How does a small antibody domain hold a surface that is oily in one place and positively charged right beside it? That is the problem posed by this site on the ferric uptake regulation protein from Rhodobacterales. Prolines, tyrosines and aliphatic side chains form a largely helical patch, bordered by arginines. A binder has to cover the nonpolar part while giving the charged groups either a partner or access to water.

Here is the target: MRGAAMHDHAHCIARAMAHVDATCAEDGLQMTPVRRRVLQILLEGHRALGAYEILNRLRDEGLGSQPPVVYRALDFLRRAGFVHRVETLNAFVACTEGTPGHAPALLICRQCHRVIEMPADAAGGQLKQAAEGAGFAIESAVREAEGLCADCRGAA

And here is our starting nanobody: QVQLVESGGGLVQAGGSLRLSCAASGYTVSDYVNGWFRQAPGKEREGVAAMGSNDPSTLYADSVKGRFTISRDKGKNTVYLQMDSLKPEDTATYYCAAVEDDSGGRPKIQWGQGTQVTVSS

Co-folded model of the target and the binder:
């Protein structure tokens, strides 16, 4: 965890949220208070969060959100491209790449659950080439690799 | 014509079990976020369970976690709520819901008519 960057991290979150608001306004998408807060919660950390942790934080903050509403907010954010589902952890992480339709690769620390998003081309070139050779049109893809991040490897 | 029909409610002793069913017509259940809500007399309707669209992941309210299980059967186009270890405070009308968005991303909830669950001491 980078304590020295927490001050800059808060300003980065505000800029990311302003960008998301502008994108939603241009695309005619509704950023409800629950949707906004869920995205903010995910942007605050560099790790995947499960739906229960998100629900608990919303409730603790007085938003009073209920399981179907929280799941709908996560589904909206995922379909809009602002959030990725992390299948390995059954959890969610904010998207750090701004390129819709690319096939991100996610590096997942099995110990601290930090998620590093890799550029799509770094992870997807061979699959794209194989799919084109087979005449298959890839419409979406996500790749996950589980291991240990640098911090967790060093603490061992 | 989209329609959700709940069944399986009734009177049960505390500690007992019930299984609620929600049969859907006019849409495919796995395409939506499915949820169960309940409303006790004099109280607001509260969401107690949810299941993601095309996703087996589930989420429960604290008051029912560990006791209730939501599931769905694509072949029967039906959503279920298994309710175990029932308590008198679980007494309510239970509503099945399908949650979707309109073209502008506004939440739109399709409701069933409700089924009564009464848990006696």
């Amino acid at each position: 965890m980078r304590g020295a960057a927490m001050h800059d991290h808060a300003h980065c979150i505000a800029r990311a949220m302003a960008h998301v608001d502008a994108t939603c306004a241009e695309d005619g998408l509704q950023m409800t208070p629950v949707r906004r807060r869920v995205l903010q919660i995910l942007l605050e950390g560099h790790r995947a969060l499960g739906a229960y942790e998100i629900l608990n934080r919303l409730r603790d903050e007085g938003l009073g959100s209920q399981p179907p509403v929280v799941y709908r907010a996560l589904d909206f954010l995922r379909r809009a491209g602002f959030v990725h589902r992390v299948e390995t952890l059954n959890a969610f992480v904010a998207c750090t790449e701004g390129t819709p339709g690319h096939a991100p690769a996610l590096l997942i620390c099995r110990q601290c659950h930090r998620v590093i998003e890799m550029p799509a081309d770094a992870a997807g070139g061979q699959l794209k080439q194989a799919a084109e050779g087979a005449g298959f049109a890839i419409e979406s893809a996500v790749r996950e690799a589980e291991g240990l991040c640098a911090d967790c490897r060093g603490a061992a | 014509q989209v329609q959700l029909v709940e069944s399986g409610g009734g009177l049960v002793q505390a500690g007992g079990s019930l299984r609620l069913s929600c049969a859907a017509s006019g849409y495919t259940v796995s395409d939506y976020v499915n949820g169960w809500f309940r409303q006790a007399p004099g109280k607001e309707r509260e969401g107690v369970a949810a299941m993601g669209s095309n996703d087996p992941s589930t989420l429960y309210a604290d008051s029912v976690k560990g006791r209730f299980t939501i599931s769905r059967d694509k072949g029967k186009n039906t959503v279920y709520l298994q309710m175990d270890s029932l308590k008198p405070e679980d007494t309510a009308t239970y509503y099945c819901a399908a949650v979707e968005d309109d073209s502008g991303g506004r939440p739109k909830i399709q409701w069933g008519q409700g089924t009564q669950v009464t848990v006696s001491s």

Residues are numbered sequentially along each chain, with no antibody scheme. Every structure and effect we discuss is predicted, and none comes from measurement. Each trial makes substitutions in the nanobody that is best so far, which we call the template.

## Trial 1: S53I/L59V

We begin in CDR2 with S53I/L59V. The binder's S53 hydrogen-bonds to the target's D75 and R79, while L59 nestles among the target's A51, Y52, L55, P67, V70 and Y71. Provided this pair is present, the binder's predicted hold on the target loosens sharply. No reliable bound structure emerges, and we keep the template. Isoleucine cannot make serine's hydrogen bonds and valine has less reach than leucine, so either could be responsible.

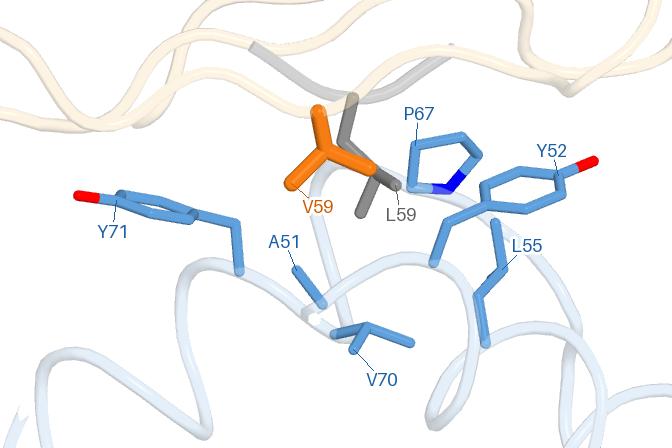
L59V beside the target's A51, Y52, L55, P67, V70 and Y71, with the old side chain gray, the new one orange and target residues blue. Dashes in these pictures mark polar contacts in a single prediction; the text follows the consensus of the predictions, so the two can differ.

## Trial 2: G35L/R106K

In G35L/R106K, the CDR1 glycine only grazes the target's P68, and the CDR3 arginine rests against its Q30. This variant is predicted to show much weaker binding than the template. Its placement is uncertain, so we leave it. Leucine may need room that glycine's position lacks, though the lysine could also contribute.

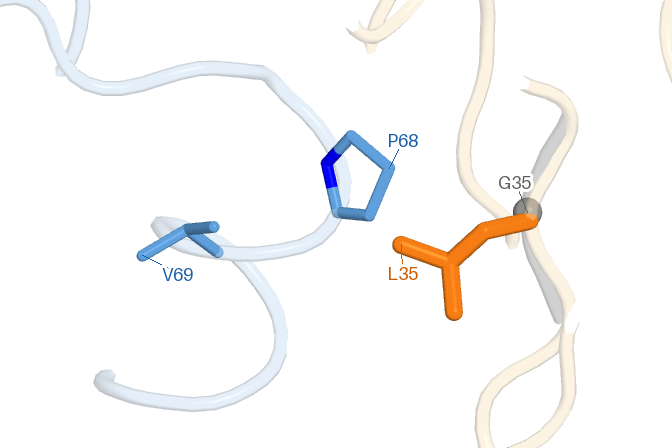
G35L, overlaid on the earlier design's pose, near the target's P68 and V69.

## Trial 3: D101E/R106N

D101E/R106N stays within CDR3. The binder's D101 forms salt bridges with the target's R35 and R72, and R106 lies against its Q30. Compared with the template, the pair is predicted to reduce affinity. We have no trustworthy pose, and the template stands. Glutamate keeps the charge but carries it farther out, which may spoil the geometry; losing the long arginine is another possibility.

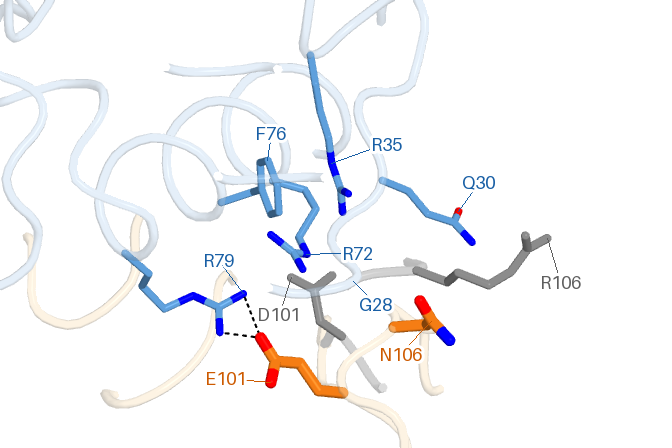
D101E/R106N with the target's Q30, R35, R72, F76 and R79.

## Trial 4: L59A/G105K

L59A/G105K changes the leucine in the target's nonpolar patch and a CDR3 glycine whose backbone hydrogen-bonds to the target's R35. Taken together, these appear in the model to disfavor binding strongly. Neither is kept, and the new contacts cannot be read. Alanine would leave much of the patch uncovered, and lysine would bring positive charge toward an arginine.

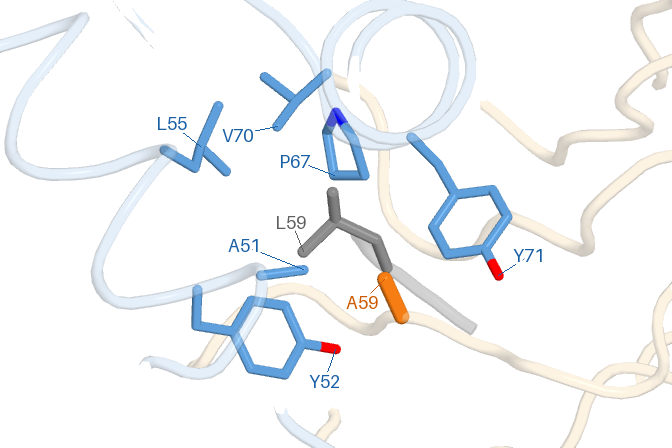
L59A among the target's A51, Y52, L55, P67, V70 and Y71.

## Trial 5: A50S/P107G

Now consider A50S/P107G. A50 in CDR2 sits against the target's P67, P68 and Y71, and P107 in CDR3 against its R35. For this variant, we'd expect binding to be far weaker than the template's. It finds no dependable position and is dropped. Serine puts a hydroxyl among nonpolar rings, while glycine may leave CDR3 too flexible.

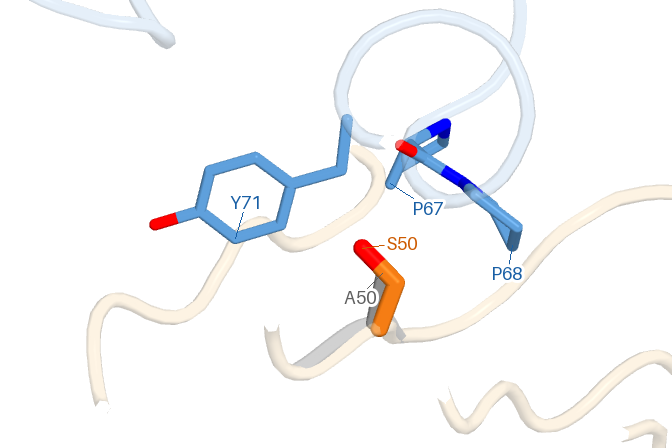
A50S, superimposed on the earlier design's pose, with the target's P67, P68 and Y71.

## Trial 6: D55T

D55T replaces a CDR2 aspartate that forms a salt bridge with the target's R85. With this substitution present, the predicted hold on the target tightens, and the variant becomes our template. Threonine hydrogen-bonds to R85 instead, while the binder's S53 loses its bond to the target's R79. These contacts don't explain the gain. Perhaps a neutral side chain is easier to take out of water here.

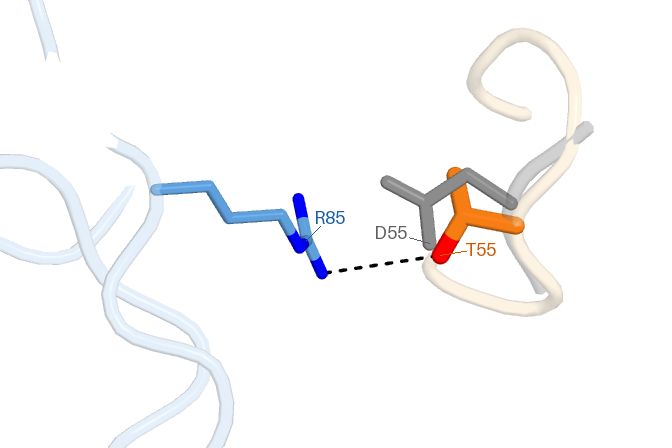
D55T next to the target's R85.

## Trial 7: S57D/I109D

S57D/I109D introduces acids into two loops. S57 in CDR2 hydrogen-bonds to the target's R85 and N90, and I109 in CDR3 has no consistent contact with the target. The variant is expected to bind more strongly than the template, so we carry both forward. D57 forms a salt bridge with R85 and lies against N90, still hydrogen-bonded to it. D109 pairs with the target's R72. Matching acids to the arginine border is the likely benefit, though we can't divide the credit.

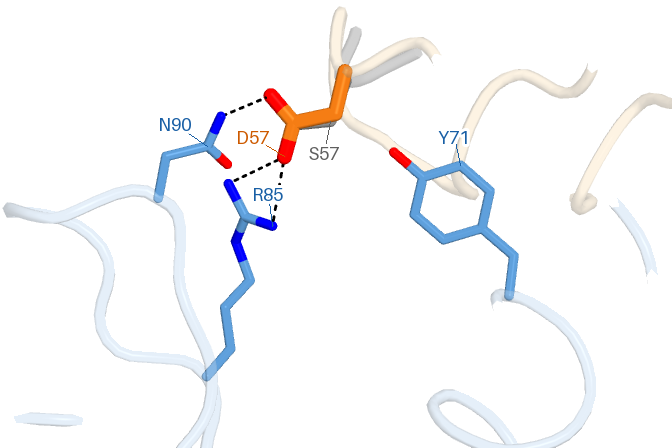
S57D with the target's Y71, R85 and N90.

## Trial 8: V33I/L59I

In V33I/L59I, the CDR1 valine leans on the target's Y71, and the leucine occupies the nonpolar patch. Compared with the template, the pair is predicted to preserve affinity, and the template stays. I33 touches the target's D75 as well as Y71. I59 keeps leucine's partners except L55, and the binder's D57 gains hydrogen bonding to Y71. Position 59 thus seems to tolerate an aliphatic side chain of the same size, although opposing effects could be cancelling.

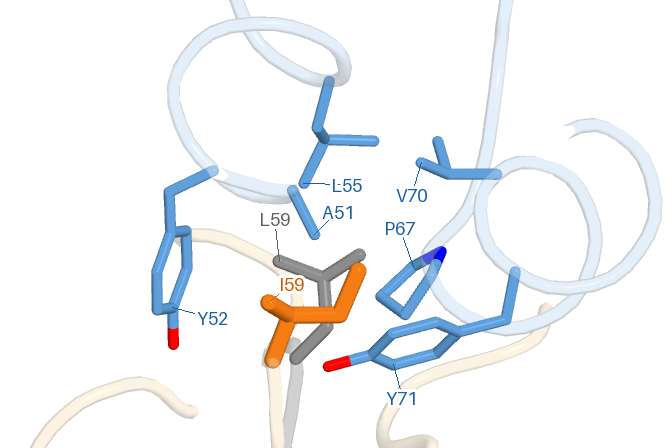
L59I against the target's A51, Y52, L55, P67, V70 and Y71.

## Trial 9: D57P/L59S

D57P/L59S alters the aspartate that engages the target's R85 and N90, along with the leucine in the patch. As a pair, they appear to disfavor predicted binding heavily. The complex is too uncertain to interpret, and we discard both. Proline removes the charge and constrains the backbone, while serine offers little to a nonpolar surface; either might be enough.

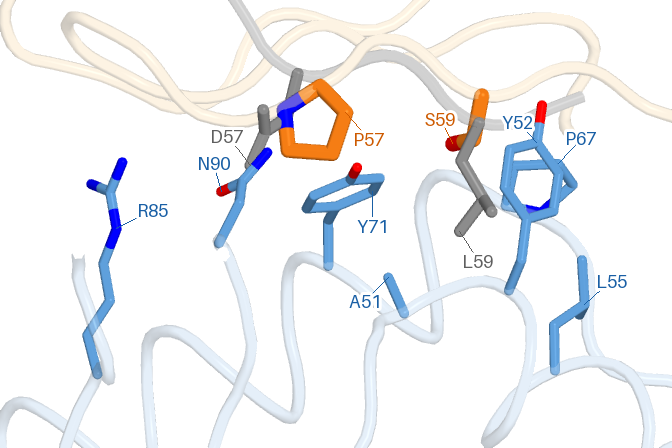
D57P/L59S with the target's Y52, L55, P67, Y71, R85 and N90.

## Trial 10: E100W/G104R

E100W/G104R changes two CDR3 residues that make backbone hydrogen bonds, E100 to the target's R72 and G104 to the backbone of its Q30. Here we'd expect binding on par with the template's, and neither is adopted. W100 merely brushes R72, while R104 retains the bond to Q30. A bond between backbones needs no particular side chain, which may explain the tolerance at 104.

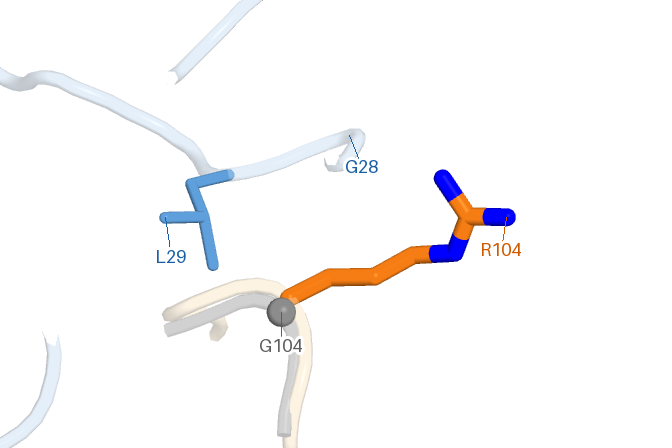
G104R near the target's G28 and L29.

## Trial 11: G52Y/R106H

With G52Y/R106H, we start from faint contacts: G52 in CDR2 with the target's Y71, and R106 with its G28 and Q30. Provided both substitutions are present, the modelled hold loosens greatly. No convincing complex forms, and the template remains. A tyrosine ring may be too bulky beside Y71. Every replacement of R106 so far has also fared poorly, but always with a partner, so its role is unresolved.

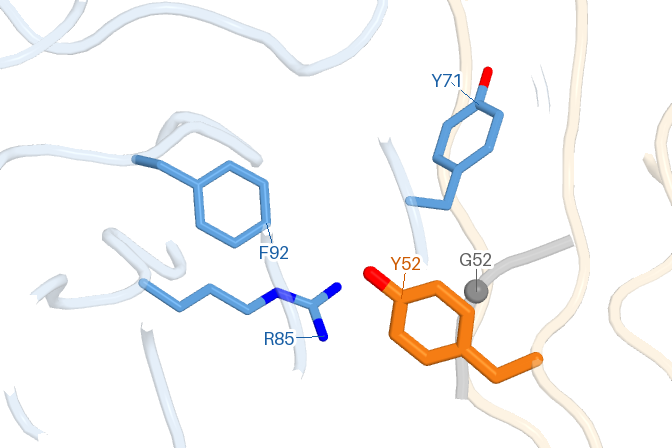
G52Y with the target's Y71, R85 and F92.

## Trial 12: G52N/V99L

G52N/V99L takes the same glycine, just within reach of the target's Y71, and a CDR3 valine that contacts its R72. This variant is predicted to show stronger binding than the template, and it takes over that role. N52 settles against Y71, and L99 reaches the target's P68 as well as R72. The binder's V33 and T55 also come to rest on the target's D75 and R85, respectively. Modest enlargement probably fills spare room, though neither substitution is tested alone.

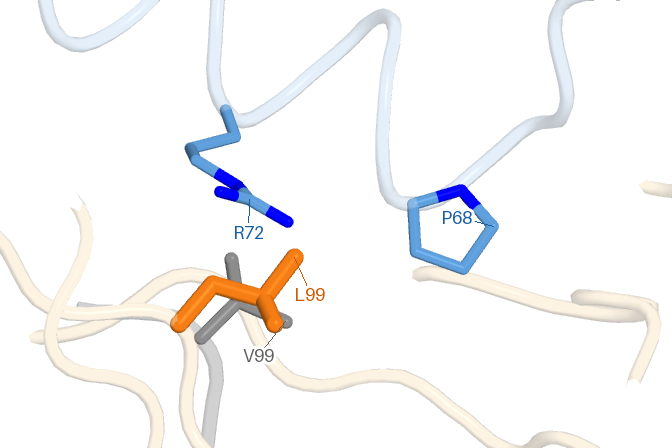
V99L beside the target's P68 and R72.

## Trial 13: G35S/L59Y

G35S/L59Y returns to the glycine skimming the target's P68 and the leucine in its nonpolar patch. Compared with the template, the pair is predicted to reduce affinity severely. The binding mode is unclear, and we keep neither. Tyrosine may be too large for the space leucine fills, and position 35 may have no room even for serine.

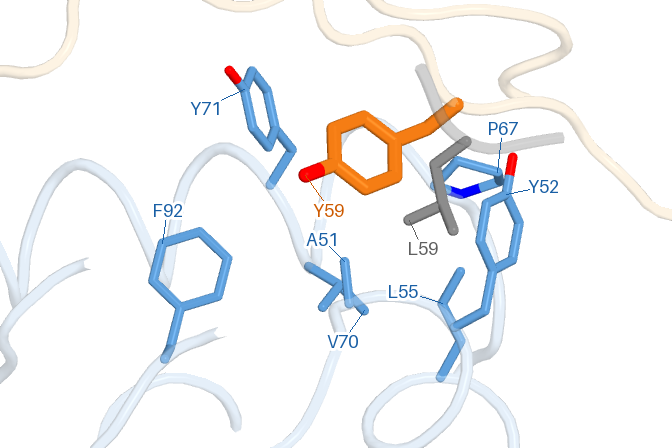
L59Y among the target's A51, Y52, L55, P67, V70, Y71 and F92.

## Trial 14: L59D/L99K

L59D/L99K puts charges in place of two leucines, one in the patch and the other against the target's P68 and R72. Taken together, they appear strongly unfavorable to predicted binding. Without a credible pose, we retain the template and can only infer a cause. Burying aspartate among nonpolar groups is costly, and lysine would probably be repelled by R72.

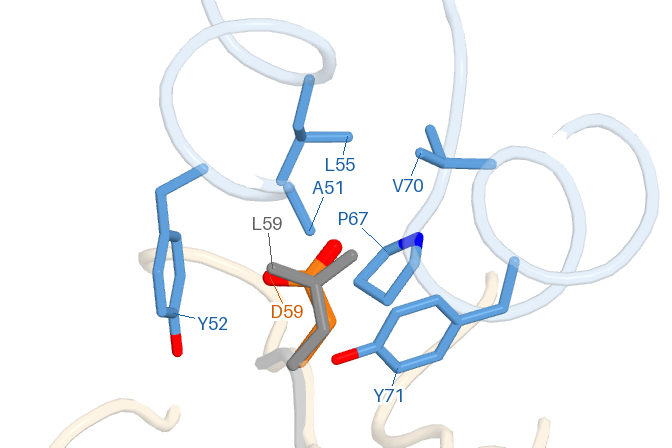
L59D, placed on the earlier design's pose, with the target's A51, Y52, L55, P67, V70 and Y71.

## Trial 15: V33I

Now we see V33I alone, where the valine touches the target's Y71 and D75. We'd expect this variant's binding to be weaker than the template's, so valine stays. Isoleucine keeps those neighbors, and the binder's D101 gains contact with the target's F76. However, the binder's S53 loses its hydrogen bond to D75, and T55 no longer rests on the target's R85. The extra carbon may nudge CDR2 out of place. The earlier neutral result involved L59I and a different template, so context may matter.

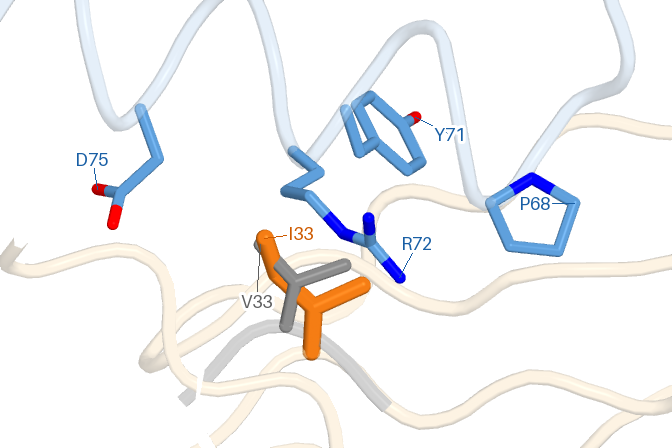
V33I with the target's P68, Y71, R72 and D75.

## Trial 16: A50V

A50V enlarges the alanine lying against the target's P67, P68 and Y71. Provided valine is present, the predicted hold loosens dramatically, and we keep alanine. V50 still meets P67 and Y71 but loses P68, and the backbone hydrogen bond between the binder's T58 and Y71 disappears. A branched side chain probably wedges these closely fitted surfaces apart.

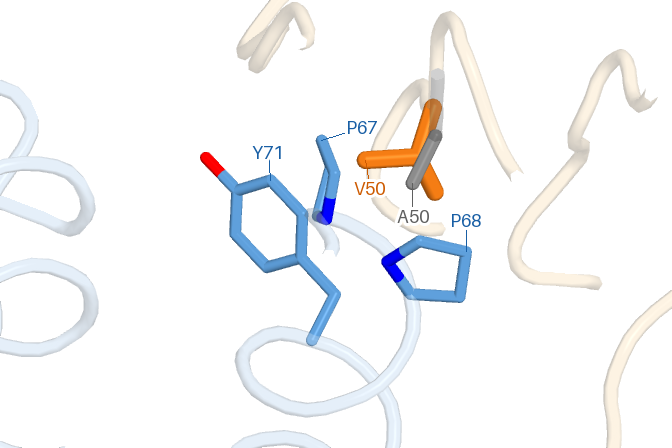
A50V against the target's P67, P68 and Y71.

## Trial 17: A50W/D57Q

A50W/D57Q changes that same alanine and the aspartate bonded to the target's R85 and N90. The variant is expected to bind far more weakly than the template. It cannot be placed with any assurance and is set aside. Tryptophan is unlikely to fit where valine struggles, and glutamine gives up the salt bridge.

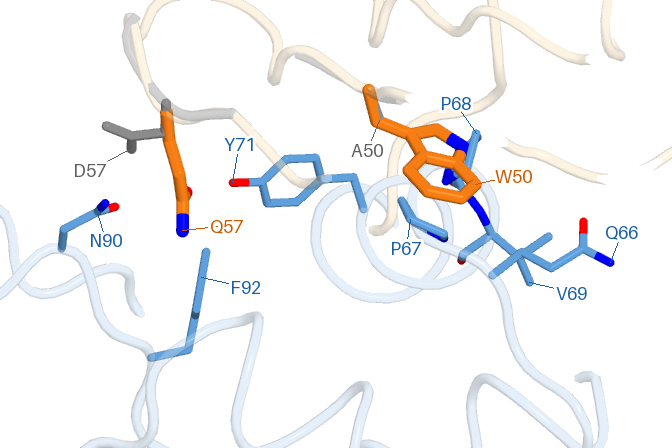
A50W/D57Q, laid over the earlier design's pose, with the target's P67, P68, Y71, N90 and F92.

## What the target wants

The best design overall comes from trial 12 and carries G52N/D55T/S57D/V99L/I109D. It is predicted to bind far better than the starting nanobody, and its interface is modelled with confidence.

Here is its sequence: QVQLVESGGGLVQAGGSLRLSCAASGYTVSDYVNGWFRQAPGKEREGVAAMNSNTPDTLYADSVKGRFTISRDKGKNTVYLQMDSLKPEDTATYYCAALEDDSGGRPKDQWGQGTQVTVSS

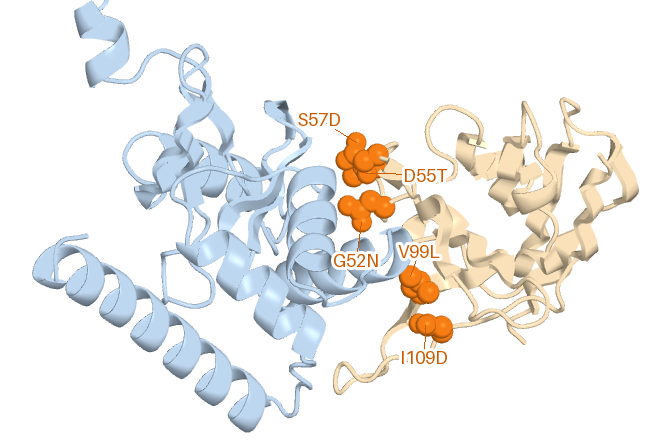
The whole final complex, with the target pale blue, the binder pale orange and side chains that differ from the start as orange spheres.

At the nonpolar center, the predictions favor a close fit. Binder position 59 suits leucine, with isoleucine tolerated in one pairing, and position 50 suits alanine against the target's P67, P68 and Y71. Valine is preferred at 33, and asparagine at 52 together with leucine at 99 extends the coverage. The nanobody's framework joins in, with F37 on the target's P68 and D62 paired with its R59.

At the border, the predictions favor well-placed acids: the binder's D57 for the target's R85, D109 for R72, and D101 for R35 and R79. Charge is not wanted everywhere, since threonine does better than aspartate at binder position 55. The binder's S53 supplies a hydrogen bond to the target's D75, and the backbone at 104 and 105 holds the target's Q30 and R35.

The clearest thing to avoid is extra bulk at binder position 50 and, in this template, at 33. With less certainty, because these substitutions came in pairs, the predictions also argue against small, polar or aromatic residues at 59, replacing the glycine at 35, a large ring at 52, and lysine at 99 or 105, facing the target's arginines.